# Side-chain swaps in a nanobody against a Pseudomonas DUF2750 protein

The target was a DUF2750 domain-containing protein from Pseudomonas.

Target sequence: MNQKKLSGVAALSDTERAEYFVRKVADFEELWGGFENGWLQLEDKDNKKIIPFWPEEIFVQNYINENKVNASPRRIEISHFLEKWIPGMTKDDVKVLIFPIKESQGVLVTPNELADQLKEELEQYE

Starting nanobody, numbered sequentially along the chain: QVQLVESGGGLVQAEGSLRLSCLVSGDISSFNAMGWYRQAPGKQREFVARIFGDTLLQYADSVRGRFTISKDNSKKTLYLQMGSLQPEDTAVYYCRLTSSSDYWGQGTQVTVSS

This is the structural model for those sequences.
Amino acid sequence: MNQKKLSGVAALSDTERAEYFVRKVADFEELWGGFENGWLQLEDKDNKKIIPFWPEEIFVQNYINENKVNASPRRIEISHFLEKWIPGMTKDDVKVLIFPIKESQGVLVTPNELADQLKEELEQYE
Amino acid sequence: QVQLVESGGGLVQAEGSLRLSCLVSGDISSFNAMGWYRQAPGKQREFVARIFGDTLLQYADSVRGRFTISKDNSKKTLYLQMGSLQPEDTAVYYCRLTSSSDYWGQGTQVTVSS
Repeated sequence: MNQKKLSGVAALSDTERAEYFVRKVADFEELWGGFENGWLQLEDKDNKKIIPFWPEEIFVQNYINENKVNASPRRIEISHFLEKWIPGMTKDDVKVLIFPIKESQGVLVTPNELADQLKEELEQYE
Repeated sequence: QVQLVESGGGLVQAEGSLRLSCLVSGDISSFNAMGWYRQAPGKQREFVARIFGDTLLQYADSVRGRFTISKDNSKKTLYLQMGSLQPEDTAVYYCRLTSSSDYWGQGTQVTVSS
């Protein structure tokens, strides 16, 4: 486990982690969730589903370990995310939680807000 | 300095209900992640439910739909409403505050008889 990387992320604000997330997901063309018999999820007070995502395996593994949740890291390719996950979550009124850590919840966004940020970042490589 | 004191445990029949309380002493204000964990004899402590701030809730699959986590900021109290209890829910239940440090209560026993 890379403690220096984990410590560096813990020092970032939620907004700074969301910016880091967008850059890394666009660069690596992948993102991560937690999975066991379904994807790791949270809820708001109205029982609407929220799905957390991380930019790299180490961060989702650390979240799983520190919160003692029954899940394993699972990778999602960015193209599959944009083509399948974004429309599906939008249809089901599911929100996205960007990069929660033990110390702070991360940034809550709609699927389309995240998709727009990722597409904008990806355009830098054309 | 943060201290957590659980209460509300006890013996209940299957399909019954209990409400656990966790009183938080000290001043942890804006970034409290608070949750409930449980440990049955011979098993590892496992996640039950968690709340971030006022708005984000998380449940273990085994309790989703049966348990409800909530908090009352004015009373500095975290709650776990447990319904449709089953013998498998028998455990010591612990309150946890996760911030820059981890704080755990001493636990309260819940025993569900058939």

All structures and effects on binding described here were computed, not measured.

## 1. S30N+F31I+N32Y

The CDR1 variant S30N+F31I+N32Y was predicted to bind more tightly than the starting design. None of the original residues made a lasting contact, whereas the new Y32 rested against target loop residue E103, and binder L56 gained target L42. The tyrosine's longer reach may have helped, although its effect was not isolated. This variant became the parent, the design on which further swaps were made.

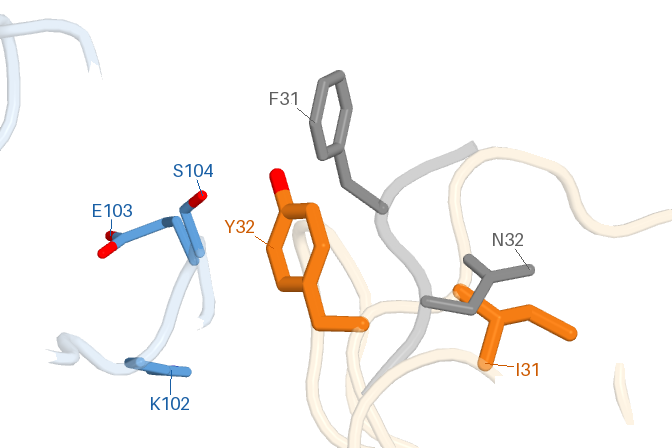
N32Y and F31I near target K102, E103 and S104, with old side chains gray, new ones orange and target residues blue. In every panel, a dashed line is a polar contact in that particular model; the text goes by what most predictions agree on, which may be fewer bonds.

## 2. Y32F+R96K+T98N

Y32F+R96K+T98N was predicted to bind far more weakly than the parent. F32 still met target E103, but in CDR3, K96 lost the arginine's hydrogen bond to the backbone of target helix residue E66, and N98 only grazed target K102, where threonine had packed. The contacts implicated CDR3 without singling out either swap.

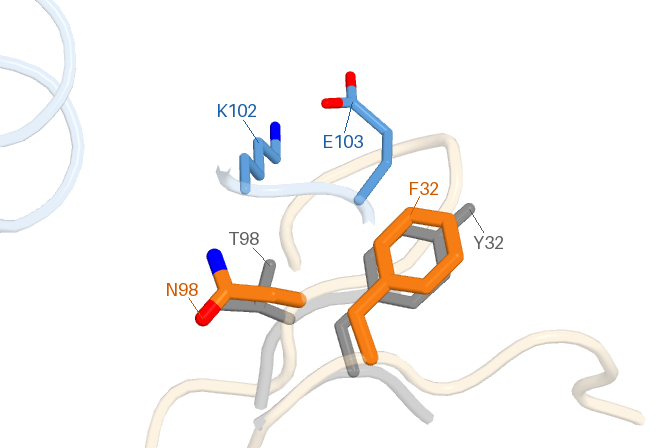
Y32F and T98N beside target K102 and E103.

## 3. R50E+L56R

With R50E+L56R in CDR2, predicted binding was much weaker. In the parent, R50 hydrogen-bonded to target Y63, and L56 lay against target L42, L97 and Q105. The variant could not be placed reliably, so its contacts were unknown. Reversing one charge and introducing another beside hydrophobic leucines were both plausible costs.

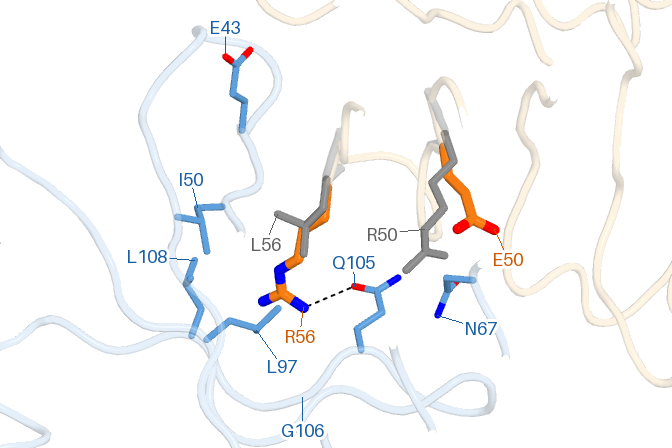
L56R and R50E with target I50, N67, L97 and Q105.

## 4. F52L+D54H+L56R

F52L+D54H+L56R was also expected to bind far more weakly, and gave no dependable model of the complex. It removed the F52 ring from target S104 and Q105 and again put a charge at position 56. Binder D54 had only brushed target K45, making its replacement a less obvious cause.

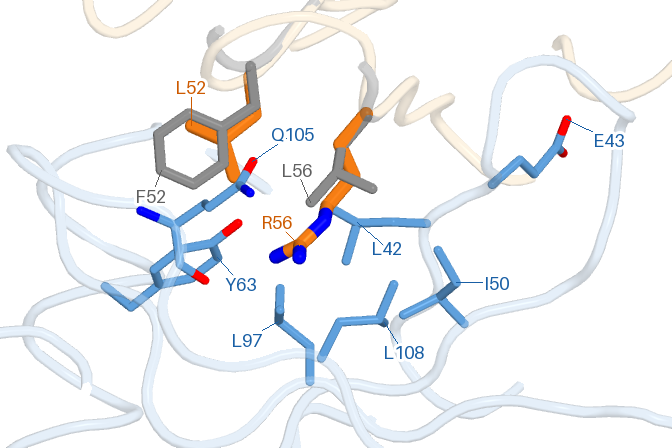
L56R and F52L laid onto the parent's pose, near target L42, Y63, L97 and Q105.

## 5. L57F+T98G

Pairing the swaps L57F+T98G greatly weakened predicted binding. F57 kept the main-chain hydrogen bond to target strand residue E43 and added contacts with target D44 and K45. Glycine, however, left little against target K102, and binder F52 shifted from target S104 and Q105 to L42. The added packing apparently failed to offset these changes.

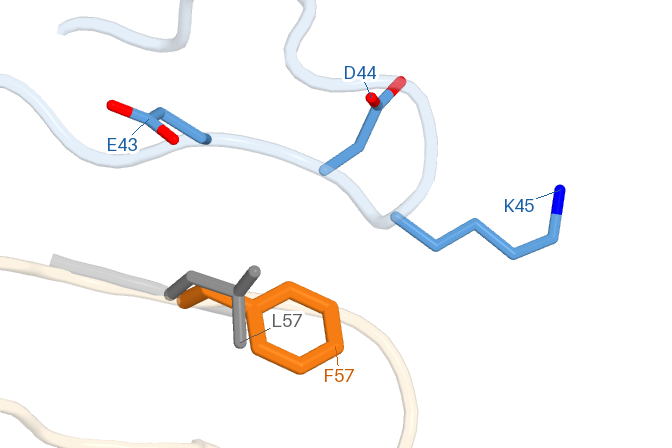
L57F alongside target E43, D44 and K45.

## 6. F52E+L56F+L57T

The CDR2 variant F52E+L56F+L57T was predicted to bind much more weakly. Its position on the target was uncertain. An acid replaced the ring beside target S104 and Q105, while a bulkier side chain replaced the leucine facing target L42 and L97. Threonine could in principle have kept the backbone bond to target E43.

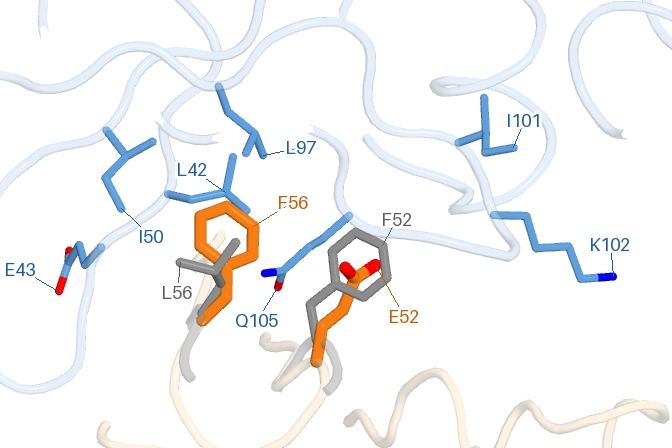
F52E and L56F superimposed on the parent's pose, with target L42, L97, I101 and Q105.

## 7. F52V+L56V+Y59F

Predicted binding fell sharply with F52V+L56V+Y59F, and no trustworthy arrangement emerged. The valines shortened both side chains that had met target Q105, and F59 removed a hydroxyl from the ring beside target E43. Hydrophobic character alone seemed insufficient in CDR2, where size and shape probably mattered too.

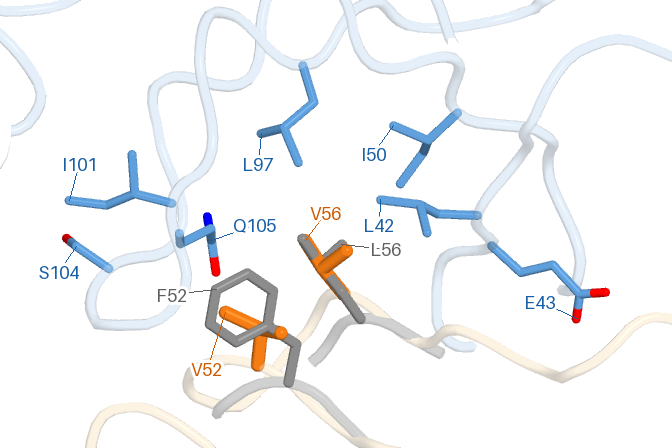
L56V and F52V near target L42, L97, S104 and Q105.

## 8. L56F+R96K

L56F+R96K was modelled as binding far more weakly, again without a reliable placement. Although both swaps preserved chemical class, phenylalanine might have crowded target L42 and L97, and lysine lacks the forked head with which arginine can donate hydrogen bonds, here to the target E66 backbone. The parent remained variant 1.

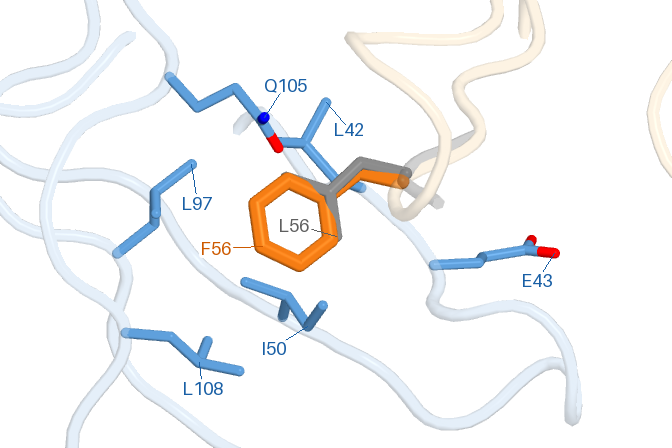
L56F among target L42, I50, L97 and Q105.

## 9. S29P+S100A

S29P+S100A was predicted to bind more tightly and became the parent. Position 29 in CDR1 made no persistent contact before or after, while A100 in CDR3 came just within reach of target K102. The contacts did not explain the gain, though proline may have steadied CDR1.

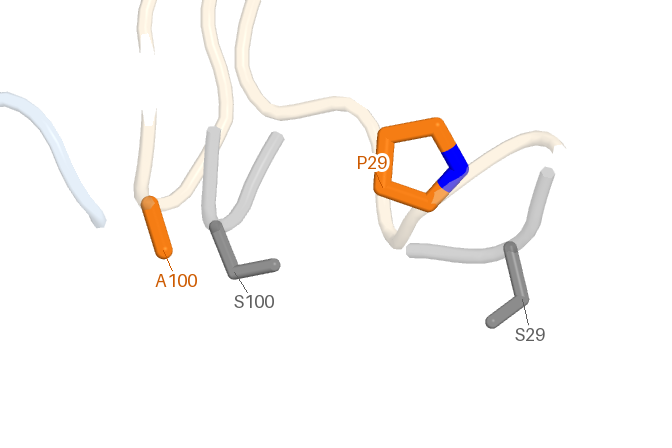
S100A and S29P, with no target residue close enough to be drawn.

## 10. T55S+Q58M+A100D

Adding T55S+Q58M+A100D tightened predicted binding, and all three swaps were carried forward. Where Q58 had touched target L42, M58 spread across target L40, L42, N67 and V69. S55 exchanged a hydrogen bond to target Q105 for packing against target K45, and D100 remained at the fringe of target K102. A flexible, nonpolar methionine on a largely hydrophobic patch was an attractive explanation, but it was not tested alone.

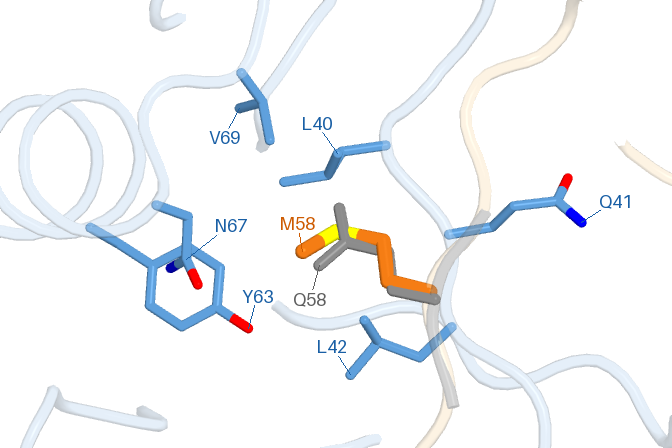
Q58M with target L40, L42, Y63, N67 and V69.

## 11. Y32D+F52Y+L56I

Against this new parent, Y32D+F52Y+L56I was predicted to bind far more weakly. This was despite Y52 hydrogen-bonding to target Y63 and I56 reaching target L42, I50 and L97. D32 lost the tyrosine's contact with target K102 and set an acid beside target E103, while binder R96 approached target K102. Repulsion between like charges may have outweighed the extra packing.

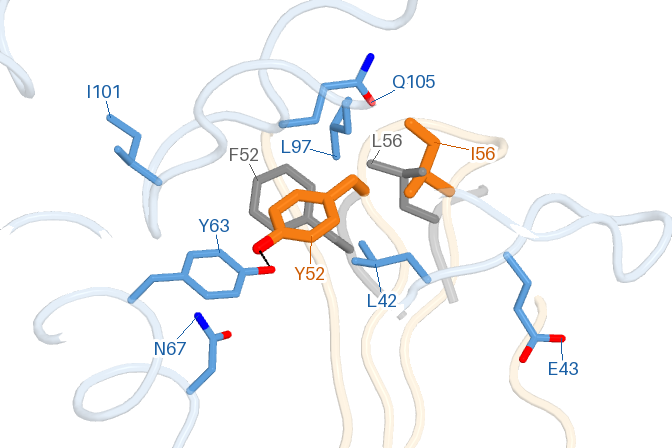
F52Y and L56I near target L42, Y63, L97 and Q105.

## 12. Y32W+R96I

Much weaker binding was also predicted for Y32W+R96I. W32 preserved the contacts with target K102 and E103, but I96 lost the hydrogen bond to target E66 and made no replacement. Several CDR2 contacts shifted as well, so either the larger ring or the branched, nonpolar residue at 96 could have disturbed the fit.

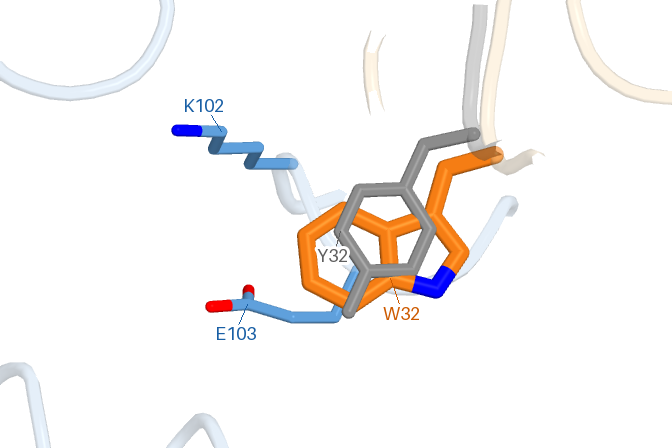
Y32W beside target K102 and E103.

## 13. Y32R+L56F+Y59N

Y32R+L56F+Y59N was expected to bind far more weakly than the parent. It removed the rings that had leaned on target K102, E103 and E43, and yielded no credible pose. Every variant containing L56F shared this result, suggesting limited room at that position, although other swaps always accompanied it.

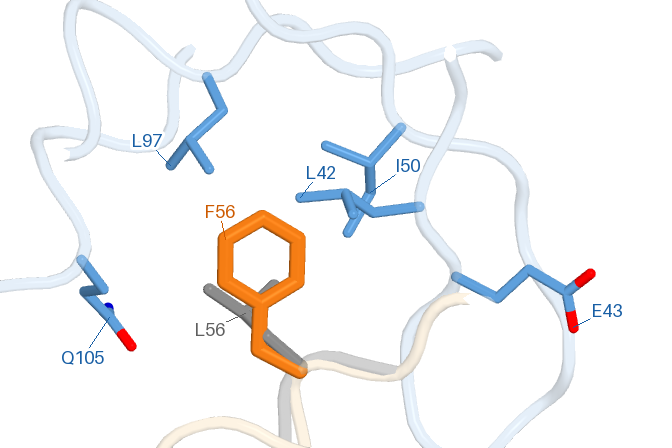
L56F laid onto the parent's pose, with target L42, I50, L97 and Q105.

## 14. M58L+D100S+S101R

M58L+D100S+S101R left predicted binding about unchanged, and the parent was kept. L58 held target L42 and N67 but gave up target L40 and V69, while binder R50 formed a salt bridge with target E66. S100 and R101 made little or no contact. Leucine thus appeared acceptable at 58, perhaps with compensation from the new salt bridge.

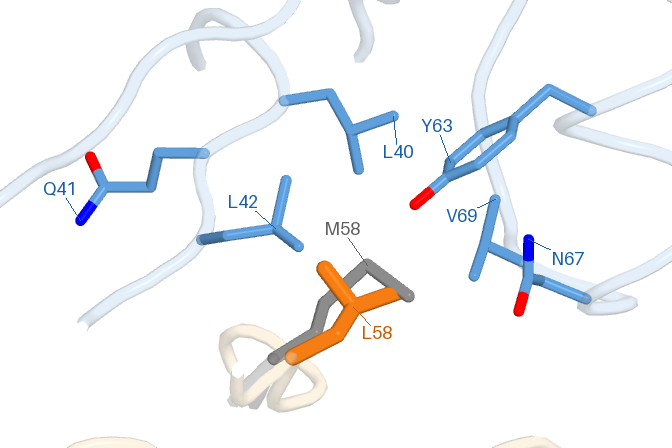
M58L with target L40, L42, N67 and V69.

## 15. F52E+Y59L+R96K

The variant F52E+Y59L+R96K was predicted to bind more weakly. Each swap thinned a contact: E52 kept target Q105 but lost S104, L59 scarcely reached target E43, and K96 lacked the bond to the target E66 backbone. Binder M58 also left target L40 and N67 for Y63, so the cost may have been distributed.

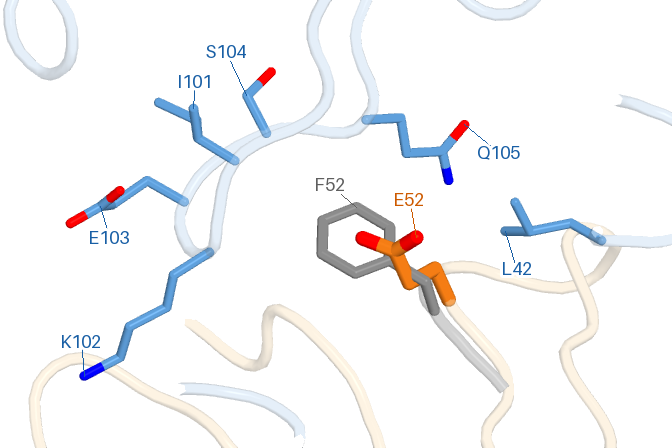
F52E near target L42, I101, S104 and Q105.

## 16. F52Y+R96N+D100S

F52Y+R96N+D100S was predicted to bind about as tightly as the parent and was not adopted. Y52 left target S104 but hydrogen-bonded to target N67 and Q105. N96 lost touch with target E66, yet it also removed a positive charge near target K68, which now paired with binder D102. The arginine was therefore dispensable here, possibly because these new interactions balanced its loss.

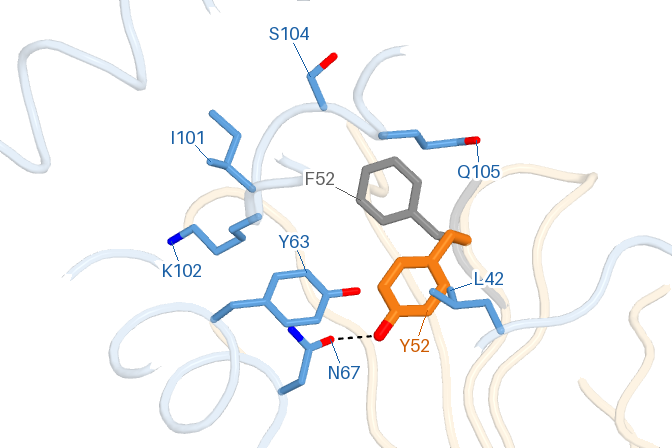
F52Y among target L42, Y63, N67 and Q105.

## 17. Y32S+R50S+L56V

With Y32S+R50S+L56V, the nanobody was predicted to bind more weakly. S32 found a hydrogen bond to the target K102 backbone, and V56 added target L42 and I50. The short S50, however, lost both the bond and the packing that arginine had made with target N67, and binder F47 parted from target V69. A looser hold around the target helix was a possible cause.

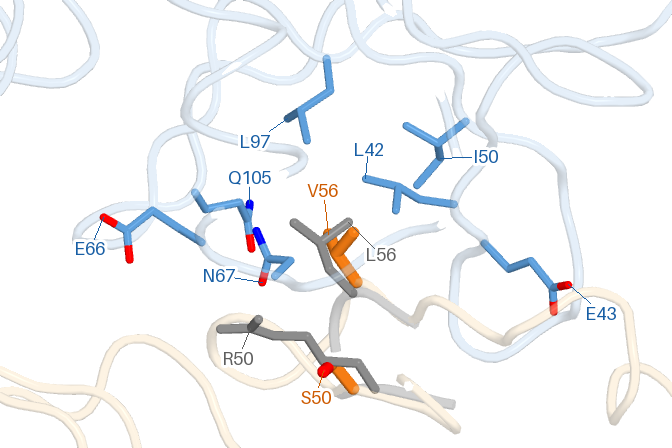
L56V and R50S with target L42, I50, N67 and Q105.

## 18. Y32N+D54E

Y32N+D54E made no appreciable difference to predicted binding, so the parent stood. N32 kept target E103 but lost K102, and E54 gave up a marginal contact with target K45. Because this restored the starting asparagine, it cautioned against crediting tyrosine alone for the gain in variant 1.

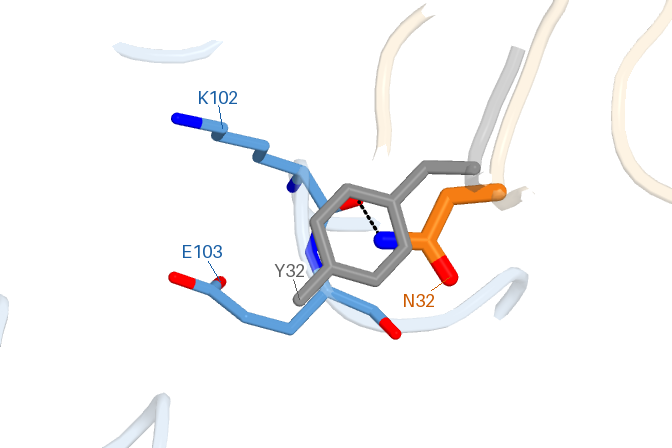
Y32N beside target K102 and E103.

## 19. Y32F+F52Q+S99R

Y32F+F52Q+S99R was predicted to bind much more weakly. F32 disengaged from target K102 and E103, Q52 retained only target Q105, and R99 lost the backbone hydrogen bond that serine had made with target K102. All three changes loosened contact with the same target loop, and their effects may have accumulated.

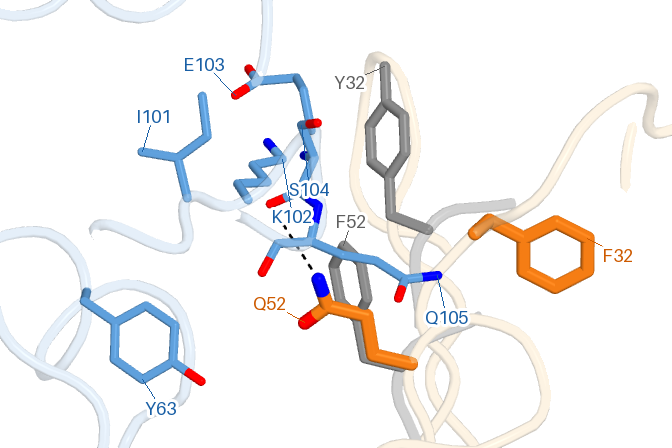
F52Q and Y32F near target K102, E103, S104 and Q105.

## The final design and what the predictions favored

Variant 10 was the best design overall and was predicted to bind far more tightly than the starting nanobody. It carried S29P+S30N+F31I+N32Y+T55S+Q58M+S100D.

Final sequence: QVQLVESGGGLVQAEGSLRLSCLVSGDIPNIYAMGWYRQAPGKQREFVARIFGDSLLMYADSVRGRFTISKDNSKKTLYLQMGSLQPEDTAVYYCRLTSDSDYWGQGTQVTVSS

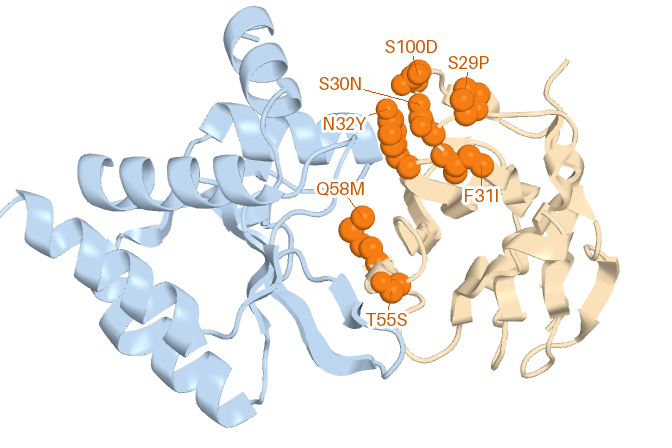
The final complex, with the target pale blue, the binder pale orange and side chains that differ from the start as orange spheres.

The predictions favored an interface centered on CDR2. Binder position 58 suited a nonpolar side chain, methionine or leucine, against target L42 and N67. Target E43 was held by the backbone of binder L57, the ring of Y59 and a salt bridge from framework R64. Binder R50 supplied a long hydrogen-bond donor to target N67, while framework Y37, F47 and W104, which were never varied, covered target N67 to V69.

Along the target loop from K102 to Q105, the models preferred an aromatic residue at binder position 52, leucine at 56, and the small hydroxyl-bearing T98 and S99. Binder position 32 accommodated tyrosine or asparagine, and the peripheral position 100 was permissive. At 96, arginine bonded to the target E66 backbone, although asparagine was tolerated in one combination.

The predictions disfavored variants that replaced binder R50, L56, Y59 or T98, removed the ring at 52, put an acid at 32, or placed lysine or isoleucine at 96. Since swaps always came in groups, these preferences remained inferences. New contacts did not by themselves signal tighter predicted binding, and the variants that gained had left binder R50, F52 and L56 in place while changing the residues around them.